# A helical minibinder against the sheet of an ABM domain

The target is an ABM domain-containing protein from a Xanthomonadales bacterium, and the sequence used here may be just one domain of it. The site is a face of its β-sheet, rich in aromatic side chains and bordered by loops.

Target sequence: MYARMVKGQFKPDKFDFVTSTLEKEVIPLLKKQKGFRDEVSFFAKDMKEGYAISFWDNKTDLEKYEKEVYPKVHEKMADAYATQPVAHDFEIANSTWYKIHAA

The binder is a 90-residue helical miniprotein with this starting sequence: SMEKILEYIQEVDEEMRIFENRLKEIEAAGGPDRLREIRREVREFRRAIRRILRRARRELSGNEQNRFYIVVALMIASLFIENGLPGFLN

In silico complex, binder last:
Amino acid sequence: MYARMVKGQFKPDKFDFVTSTLEKEVIPLLKKQKGFRDEVSFFAKDMKEGYAISFWDNKTDLEKYEKEVYPKVHEKMADAYATQPVAHDFEIANSTWYKIHAA
Amino acid sequence: SMEKILEYIQEVDEEMRIFENRLKEIEAAGGPDRLREIRREVREFRRAIRRILRRARRELSGNEQNRFYIVVALMIASLFIENGLPGFLN
Repeated sequence: MYARMVKGQFKPDKFDFVTSTLEKEVIPLLKKQKGFRDEVSFFAKDMKEGYAISFWDNKTDLEKYEKEVYPKVHEKMADAYATQPVAHDFEIANSTWYKIHAA
Repeated sequence: SMEKILEYIQEVDEEMRIFENRLKEIEAAGGPDRLREIRREVREFRRAIRRILRRARRELSGNEQNRFYIVVALMIASLFIENGLPGFLN
């Protein structure tokens, strides 16, 4: 199983926009992707930093999403970011502590 | 519940910001004991995270615990990579 974590800092007044866009546009798009398993998204307590973690069956399905679809997802959020988001991909080993591969 | 998981994730994130700020202070100071101070801050951070995990273990179901641990592990791994500390990931 693979995971992608995107962390970003948002402009102060963009919380409602980001939340609405995730619910109405991003999550429905993710649910249509081959190999998509789950997504968790949350904001830090100060409401400025947000995390989005998606879970995928395998590396190939995640890489296809990253190449073909994620640019559209980023574009929907681009104006809301105060700084460029940071993304990392991870291999998740179910039988042991996690294997971690920096992207 | 998802609400409990999110509350604990927010506690972890708060400790991560405290840890990051302390690392920035050590870097800015540029003292001769920089590596020793970083190792101490890593130990203190791990201790703080373990306290949160112990409380979460008592309140979350088995399935909730697994999801929580995976999310926390990914958050910490990302934090350490971003701060040039991948050698501290066990």

All structures and binding outcomes described here come from computation, not from measurement.

At the start, binder helix 1 runs past target F42 and the loop from A44 to D46. Helix 3 lies across the sheet, meeting target M5, F42, Y51, I53, F55, H88 and F90, and its E82 forms a salt bridge with target K7. Each variant is made from the best design so far, the parent, and compared with it.

## Helix 2 and the middle of helix 3

The first variant, R39Q, is predicted to be harmless, but no improvement. Position 39 sits on binder helix 2, where neither arginine nor glutamine keeps a steady contact with the target. Binder Q10 picks up a contact with target K45 elsewhere, to no evident benefit, and the starting design remains the parent.

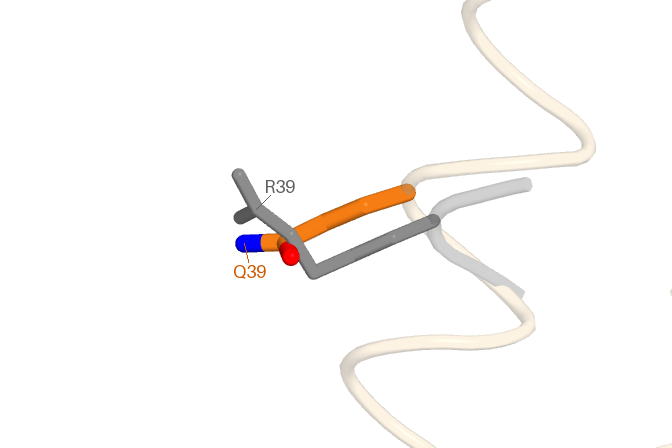
R39Q, with no target residue near enough to draw; in the close-ups, the old side chain is gray, the new one orange and target residues blue. Dashes in these pictures mark polar contacts in a single prediction; the description keeps to bonds found in a majority of the models.

With L74K, predicted affinity falls steeply. In the parent, this helix 3 leucine rests against target F55 and F90, while the lysine variant cannot be placed on the target with any confidence. The likely trouble is burying a charged amine among aromatic rings, which costs it its water and offers no counter-charge.

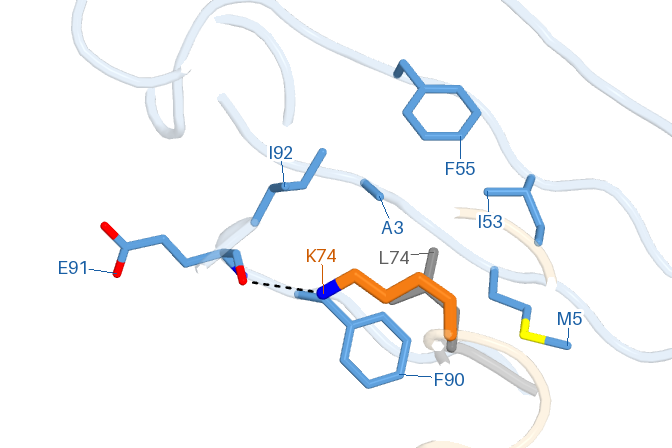
L74K among target A3, M5, I53, F55, F90 and I92.

## Helix 1 beside the target loop

D13V is predicted to stabilize the complex. The helix 1 aspartate lies against target A44 and Y51 and hydrogen-bonds to the tyrosine, but it also sits near the like charge of target E49. Valine only grazes those residues. The pose shifts, and binder Q10 gains contacts with target A44 and K45, including a hydrogen bond to the K45 backbone. Relief of charge repulsion probably outweighs the lost bond to Y51, and V13 is carried forward.

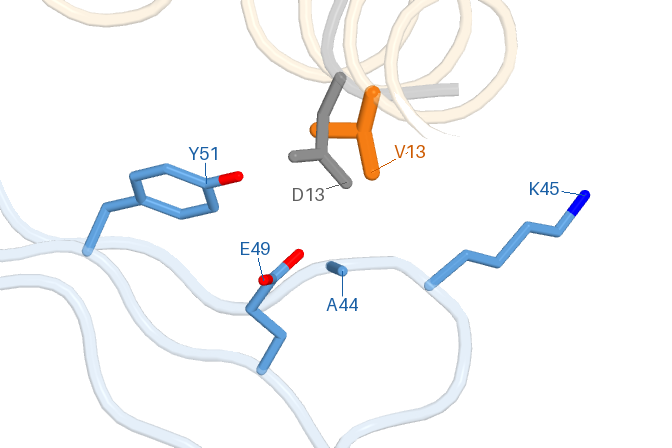
D13V beside target A44, K45, E49 and Y51.

## Helix 3 across the sheet

M75F/E82A is predicted to be severely damaging. In the parent, binder M75 lies among target M5, F42 and Y51, while E82 pairs with target K7 and touches V86. The variant has no reliable modelled pose. A rigid ring may not fit where methionine does, and alanine cannot form the salt bridge, but the two effects cannot be separated.

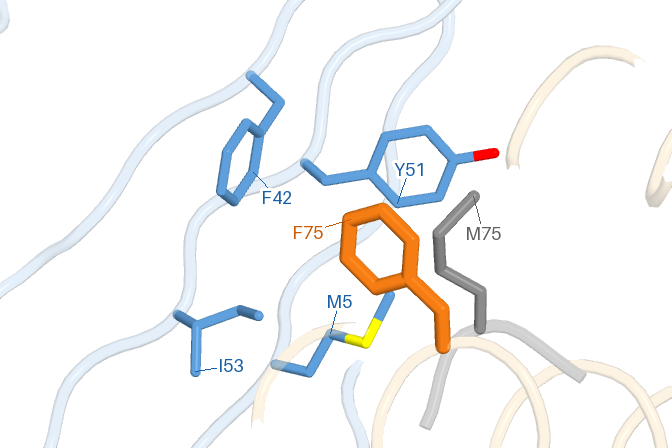
M75F with target M5, F42, Y51 and I53.

M75E/E82P, at the same positions, is far less likely to bind, by the model. Again no convincing complex emerges. Glutamate would bring a charge into a largely nonpolar patch, and proline both removes the partner of target K7 and tends to disrupt a helix. Either could be enough.

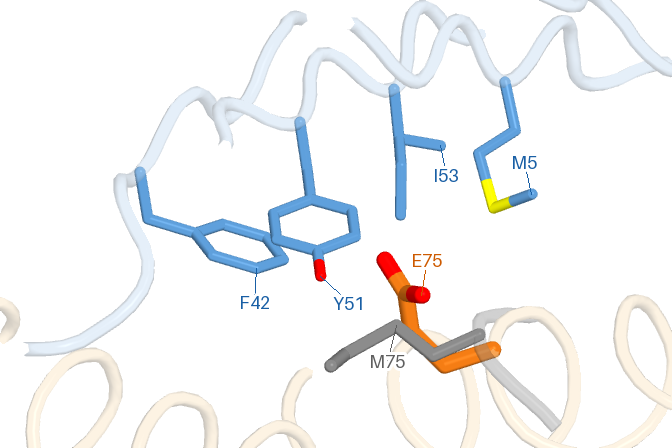
M75E with target M5, F42, Y51 and I53.

For L74N/S78A, predicted affinity falls. Binder N74 still meets target F90 but no longer reaches F55, while A78 settles against target M5, H88 and F90, which serine only brushes. Binder E82 gains a hydrogen bond to target H88, and Q10 loses its contact with target A44 and its bond to the K45 backbone. A short, polar amide at 74 is the natural suspect, although this pair alone cannot assign the blame.

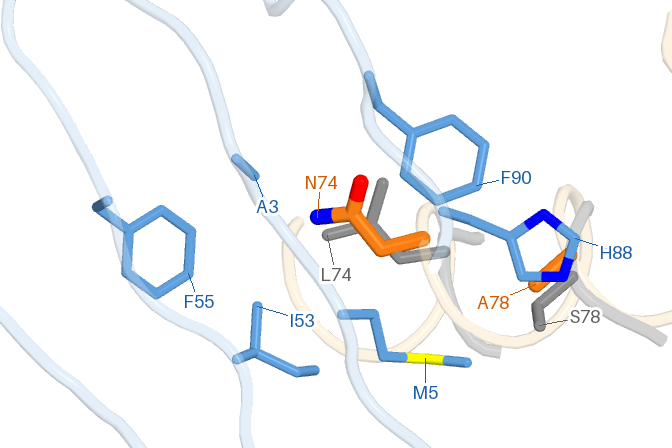
L74N/S78A with target A3, M5, I53, F55, H88 and F90.

S78Q leaves predicted affinity essentially unchanged. The longer side chain makes firmer contact with target M5 and H88 than serine does, and hydrogen-bonds to the histidine. That bond may only repay the cost of desolvating and ordering a flexible amide. The parent keeps its serine.

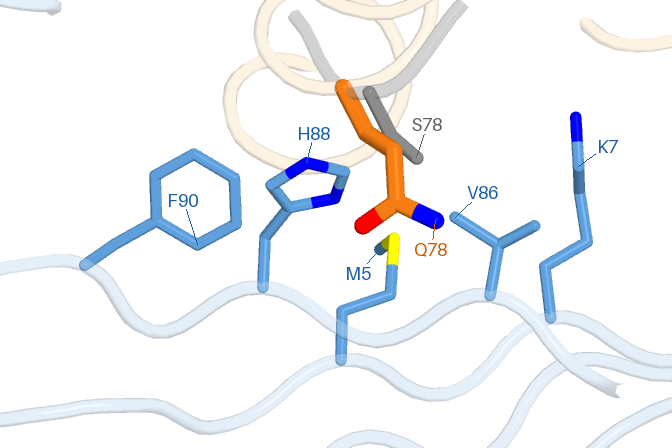
S78Q near target M5, K7, V86, H88 and F90.

## The flanks of the interface

M16F is predicted to be harmful. This helix 1 methionine makes only glancing contact with target Y51, and phenylalanine makes no steady contact at all, though binder V13 moves against target A44. So small a change at the interface does not readily explain the loss. The ring may sit less comfortably within the binder itself.

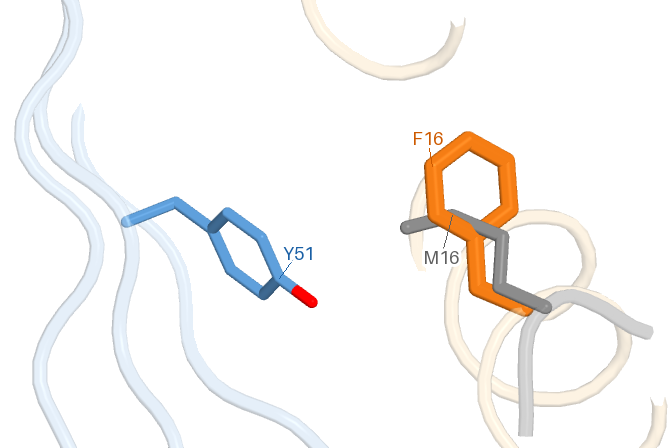
M16F next to target Y51.

The edit I70V is predicted to be tolerated, with no gain. In the parent, this helix 3 isoleucine touches target F55, W97 and I100. Valine keeps F55 and exchanges the others for Y98, which suggests some latitude in how this end of the helix meets the target. Isoleucine stays.

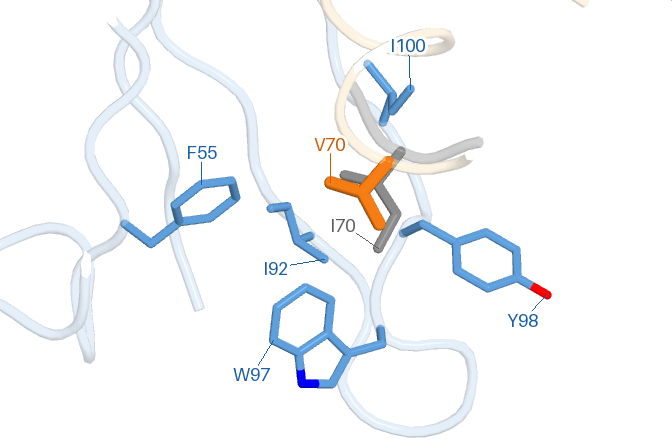
I70V with target F55, I92, W97, Y98 and I100.

## Helix 3 along target F55, F90 and H88

L74M/I81T is predicted to destabilize the complex. Binder M74 reaches target A3 and I53 and keeps F90, but gives up F55. T81 keeps target H88 and loses F90. Elsewhere, binder V13 gains target A44, and S78 and E82 engage target H88, but I70 leaves target F55 and M75 leaves target M5. Weaker coverage of the target's phenylalanines is a plausible cause, though neither edit is tested alone.

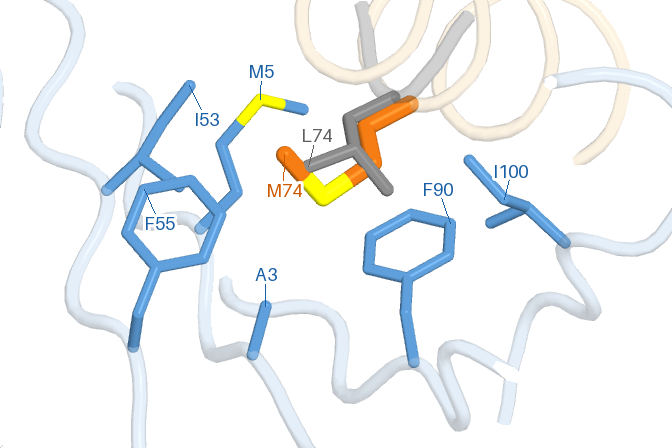
L74M among target A3, M5, I53, F55, F90 and I100.

On its own, S78A is predicted to be advantageous. Alanine sits against target H88, where serine is barely in contact. Binder E82 gains a hydrogen bond to the same histidine, and I70 adds a contact with target Y98. Alanine favors a helix and has no hydroxyl to desolvate, which may let the helix lie closer at little cost. A78 joins V13 in the parent, and the result points to L74N as the liability in the earlier pair.

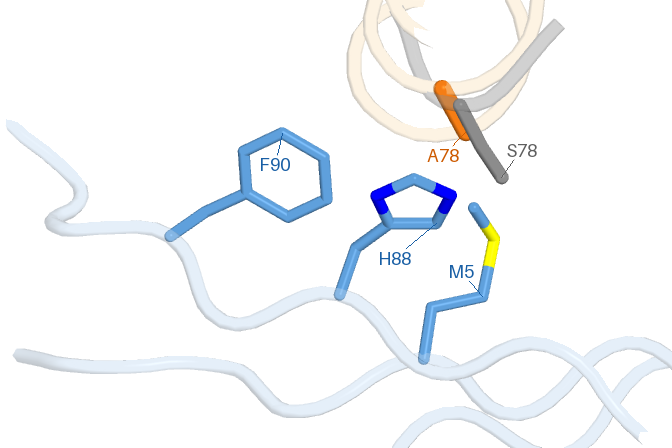
S78A facing target M5, H88 and F90.

Predicted affinity rises with A73N/M75L. Binder A73 touches target W97, whereas asparagine hydrogen-bonds to the backbone of target Y98. L75 keeps the methionine's partners, target M5, F42 and Y51, with a less flexible side chain that may cost less to hold in place.

Helix 1 adjusts too. Binder V13 now rests against target A44 and Y51, and E14 bonds to the K45 backbone as Q10 lets go of it and of A44. On helix 3, I81 loses target F90. Both edits are carried forward, and neither can be given the credit alone.

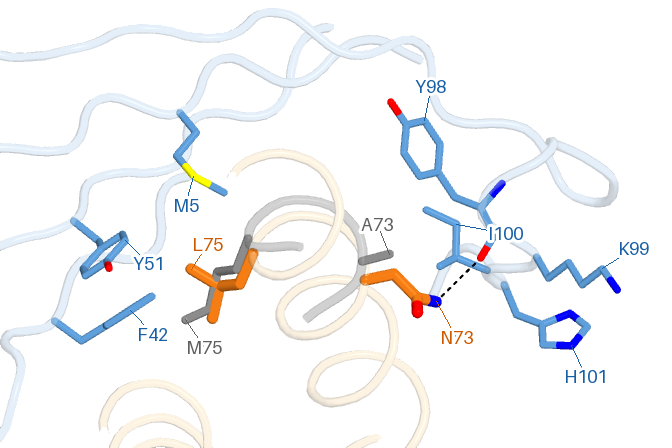
A73N/M75L with target M5, F42, Y51, Y98, K99, I100 and H101.

## Helix 2 and the two C-terminal ends

R46S/N90S makes no appreciable difference to predicted binding. Position 46 on binder helix 2 has no lasting target contact with either side chain. At the binder's last position, serine brushes target K99 and I100, where asparagine has no steady partner. Binder Q10 also regains target A44, but the parent is unchanged.

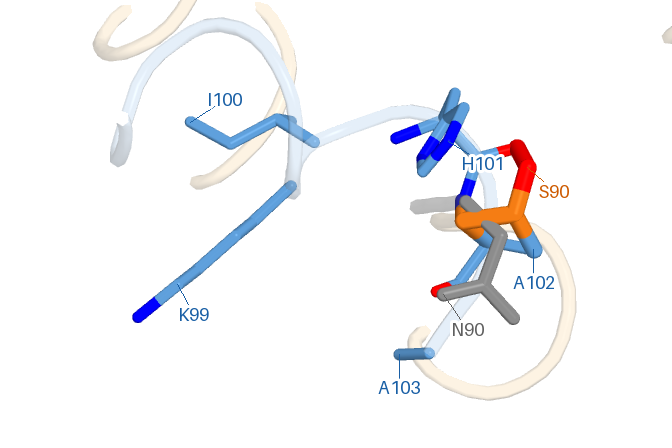
N90S near target K99, I100, H101, A102 and A103.

V42A is predicted to be harmless, and is not kept. This helix 2 position stays clear of the target as valine or alanine. Elsewhere, binder E20 forms a salt bridge with target K7 and N66 meets target W97, but these additions bring no overall advantage.

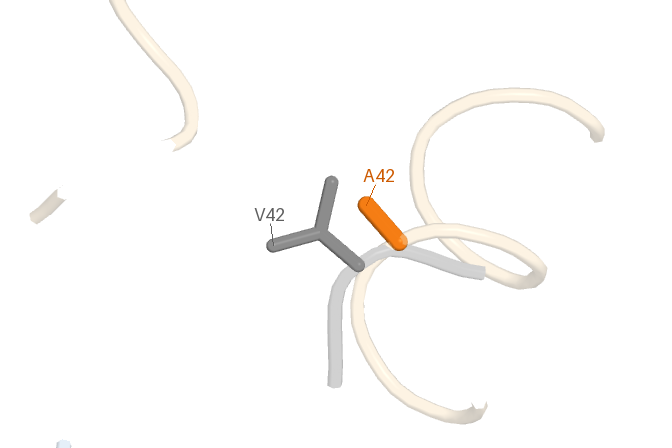
V42A, with no target residue close enough to be drawn.

The model finds I70L/N73T about as likely to bind as the parent. Binder L70 keeps target F55 and adds I92, while T73 trades the hydrogen bond to the target's Y98 backbone for contacts with W97 and I100. That bond therefore seems replaceable, at least alongside L70. The parent retains I70 and N73.

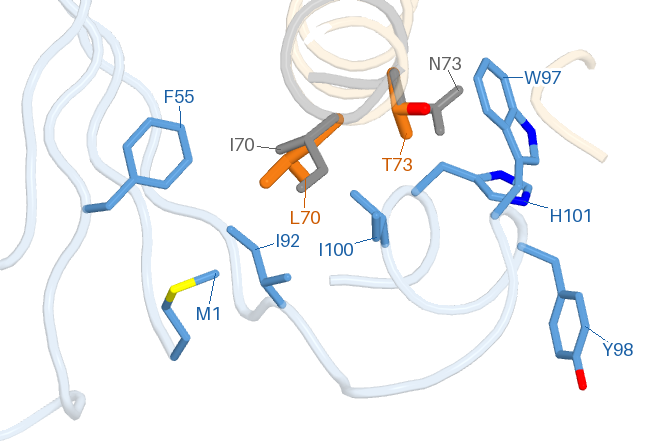
I70L/N73T with target F55, I92, W97, Y98 and I100.

With L89R, predicted affinity holds steady. Neither side chain at this position on binder helix 4 engages the target consistently, which is probably why a charge is accepted here. Binder I81 recovers its contact with target F90, and the parent stays as it is.

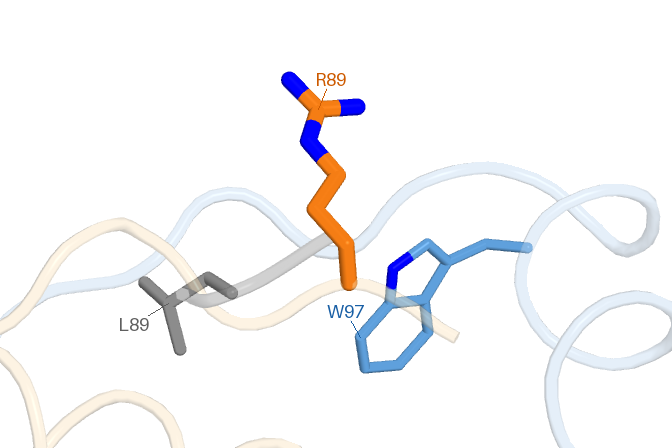
L89R in the vicinity of target W97.

## The aromatic face of the sheet

L74W is predicted to destabilize the complex drastically. The parent's leucine lies against target F55 and F90, and with tryptophan the model finds no dependable pose. Being hydrophobic is apparently not sufficient here, and the indole is probably too large for the space between helix and sheet.

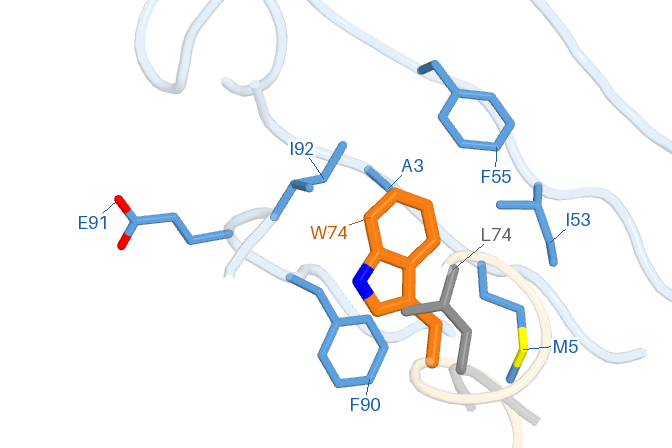
L74W among target A3, M5, I53, F55, F90 and I92.

M16H makes the design less likely to bind, by the model. Like phenylalanine, histidine loses the methionine's light touch on target Y51. Binder R17 gains a contact with target E49, E20 pairs with target K7 and I81 meets target F90, so the contacts do not account for the decline. Both rings may simply suit this part of helix 1 less well than a flexible chain.

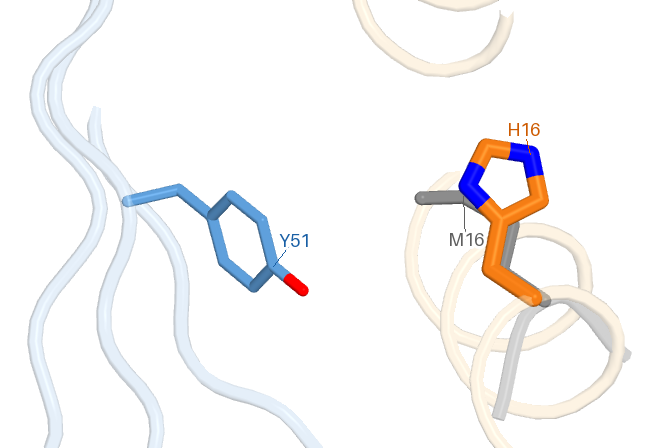
M16H next to target Y51.

## What this target wants from a binder

The best design carries D13V/A73N/M75L/S78A. It is predicted to bind far better than the starting design, and its interface is modelled with confidence.

Final sequence: SMEKILEYIQEVVEEMRIFENRLKEIEAAGGPDRLREIRREVREFRRAIRRILRRARRELSGNEQNRFYIVVNLLIAALFIENGLPGFLN

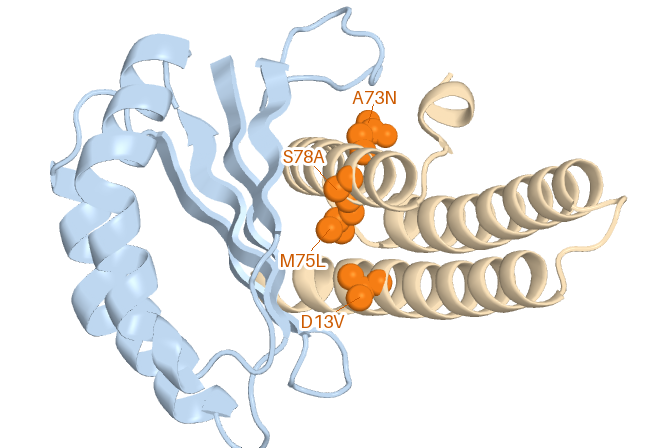
The final complex, with the target pale blue, the binder pale orange and the side chains that differ from the start as orange spheres.

The predictions favor medium-sized aliphatic side chains where helix 3 crosses the sheet. Binder L74 covers target F55 and F90, and L75 meets target M5, F42 and Y51, with binder I70, V71, A77 and I81 filling out the surface. Alanine is preferred at 78, against target M5 and H88. At the edges, binder E82 pairs with target K7 and H88, and N73 bonds to the Y98 backbone, although 70 and 73 accept some variation.

On helix 1, the predictions favor valine over aspartate at 13, near target E49, and methionine at 16. In the final model, binder L6 and I9 cover target F42, Q10 and E14 bond to the backbone of target F43 and K45 respectively, and R17 forms salt bridges with target D46 and E49. The positions tried on helix 2 and at the binder's C-terminus matter little.

The modelled outcomes argue against charge, bulk or a polar amide at 74, and against rings at 16. More tentatively, since these edits come only in pairs, they disfavor phenylalanine or glutamate at 75, alanine or proline at 82, and methionine at 74 combined with threonine at 81.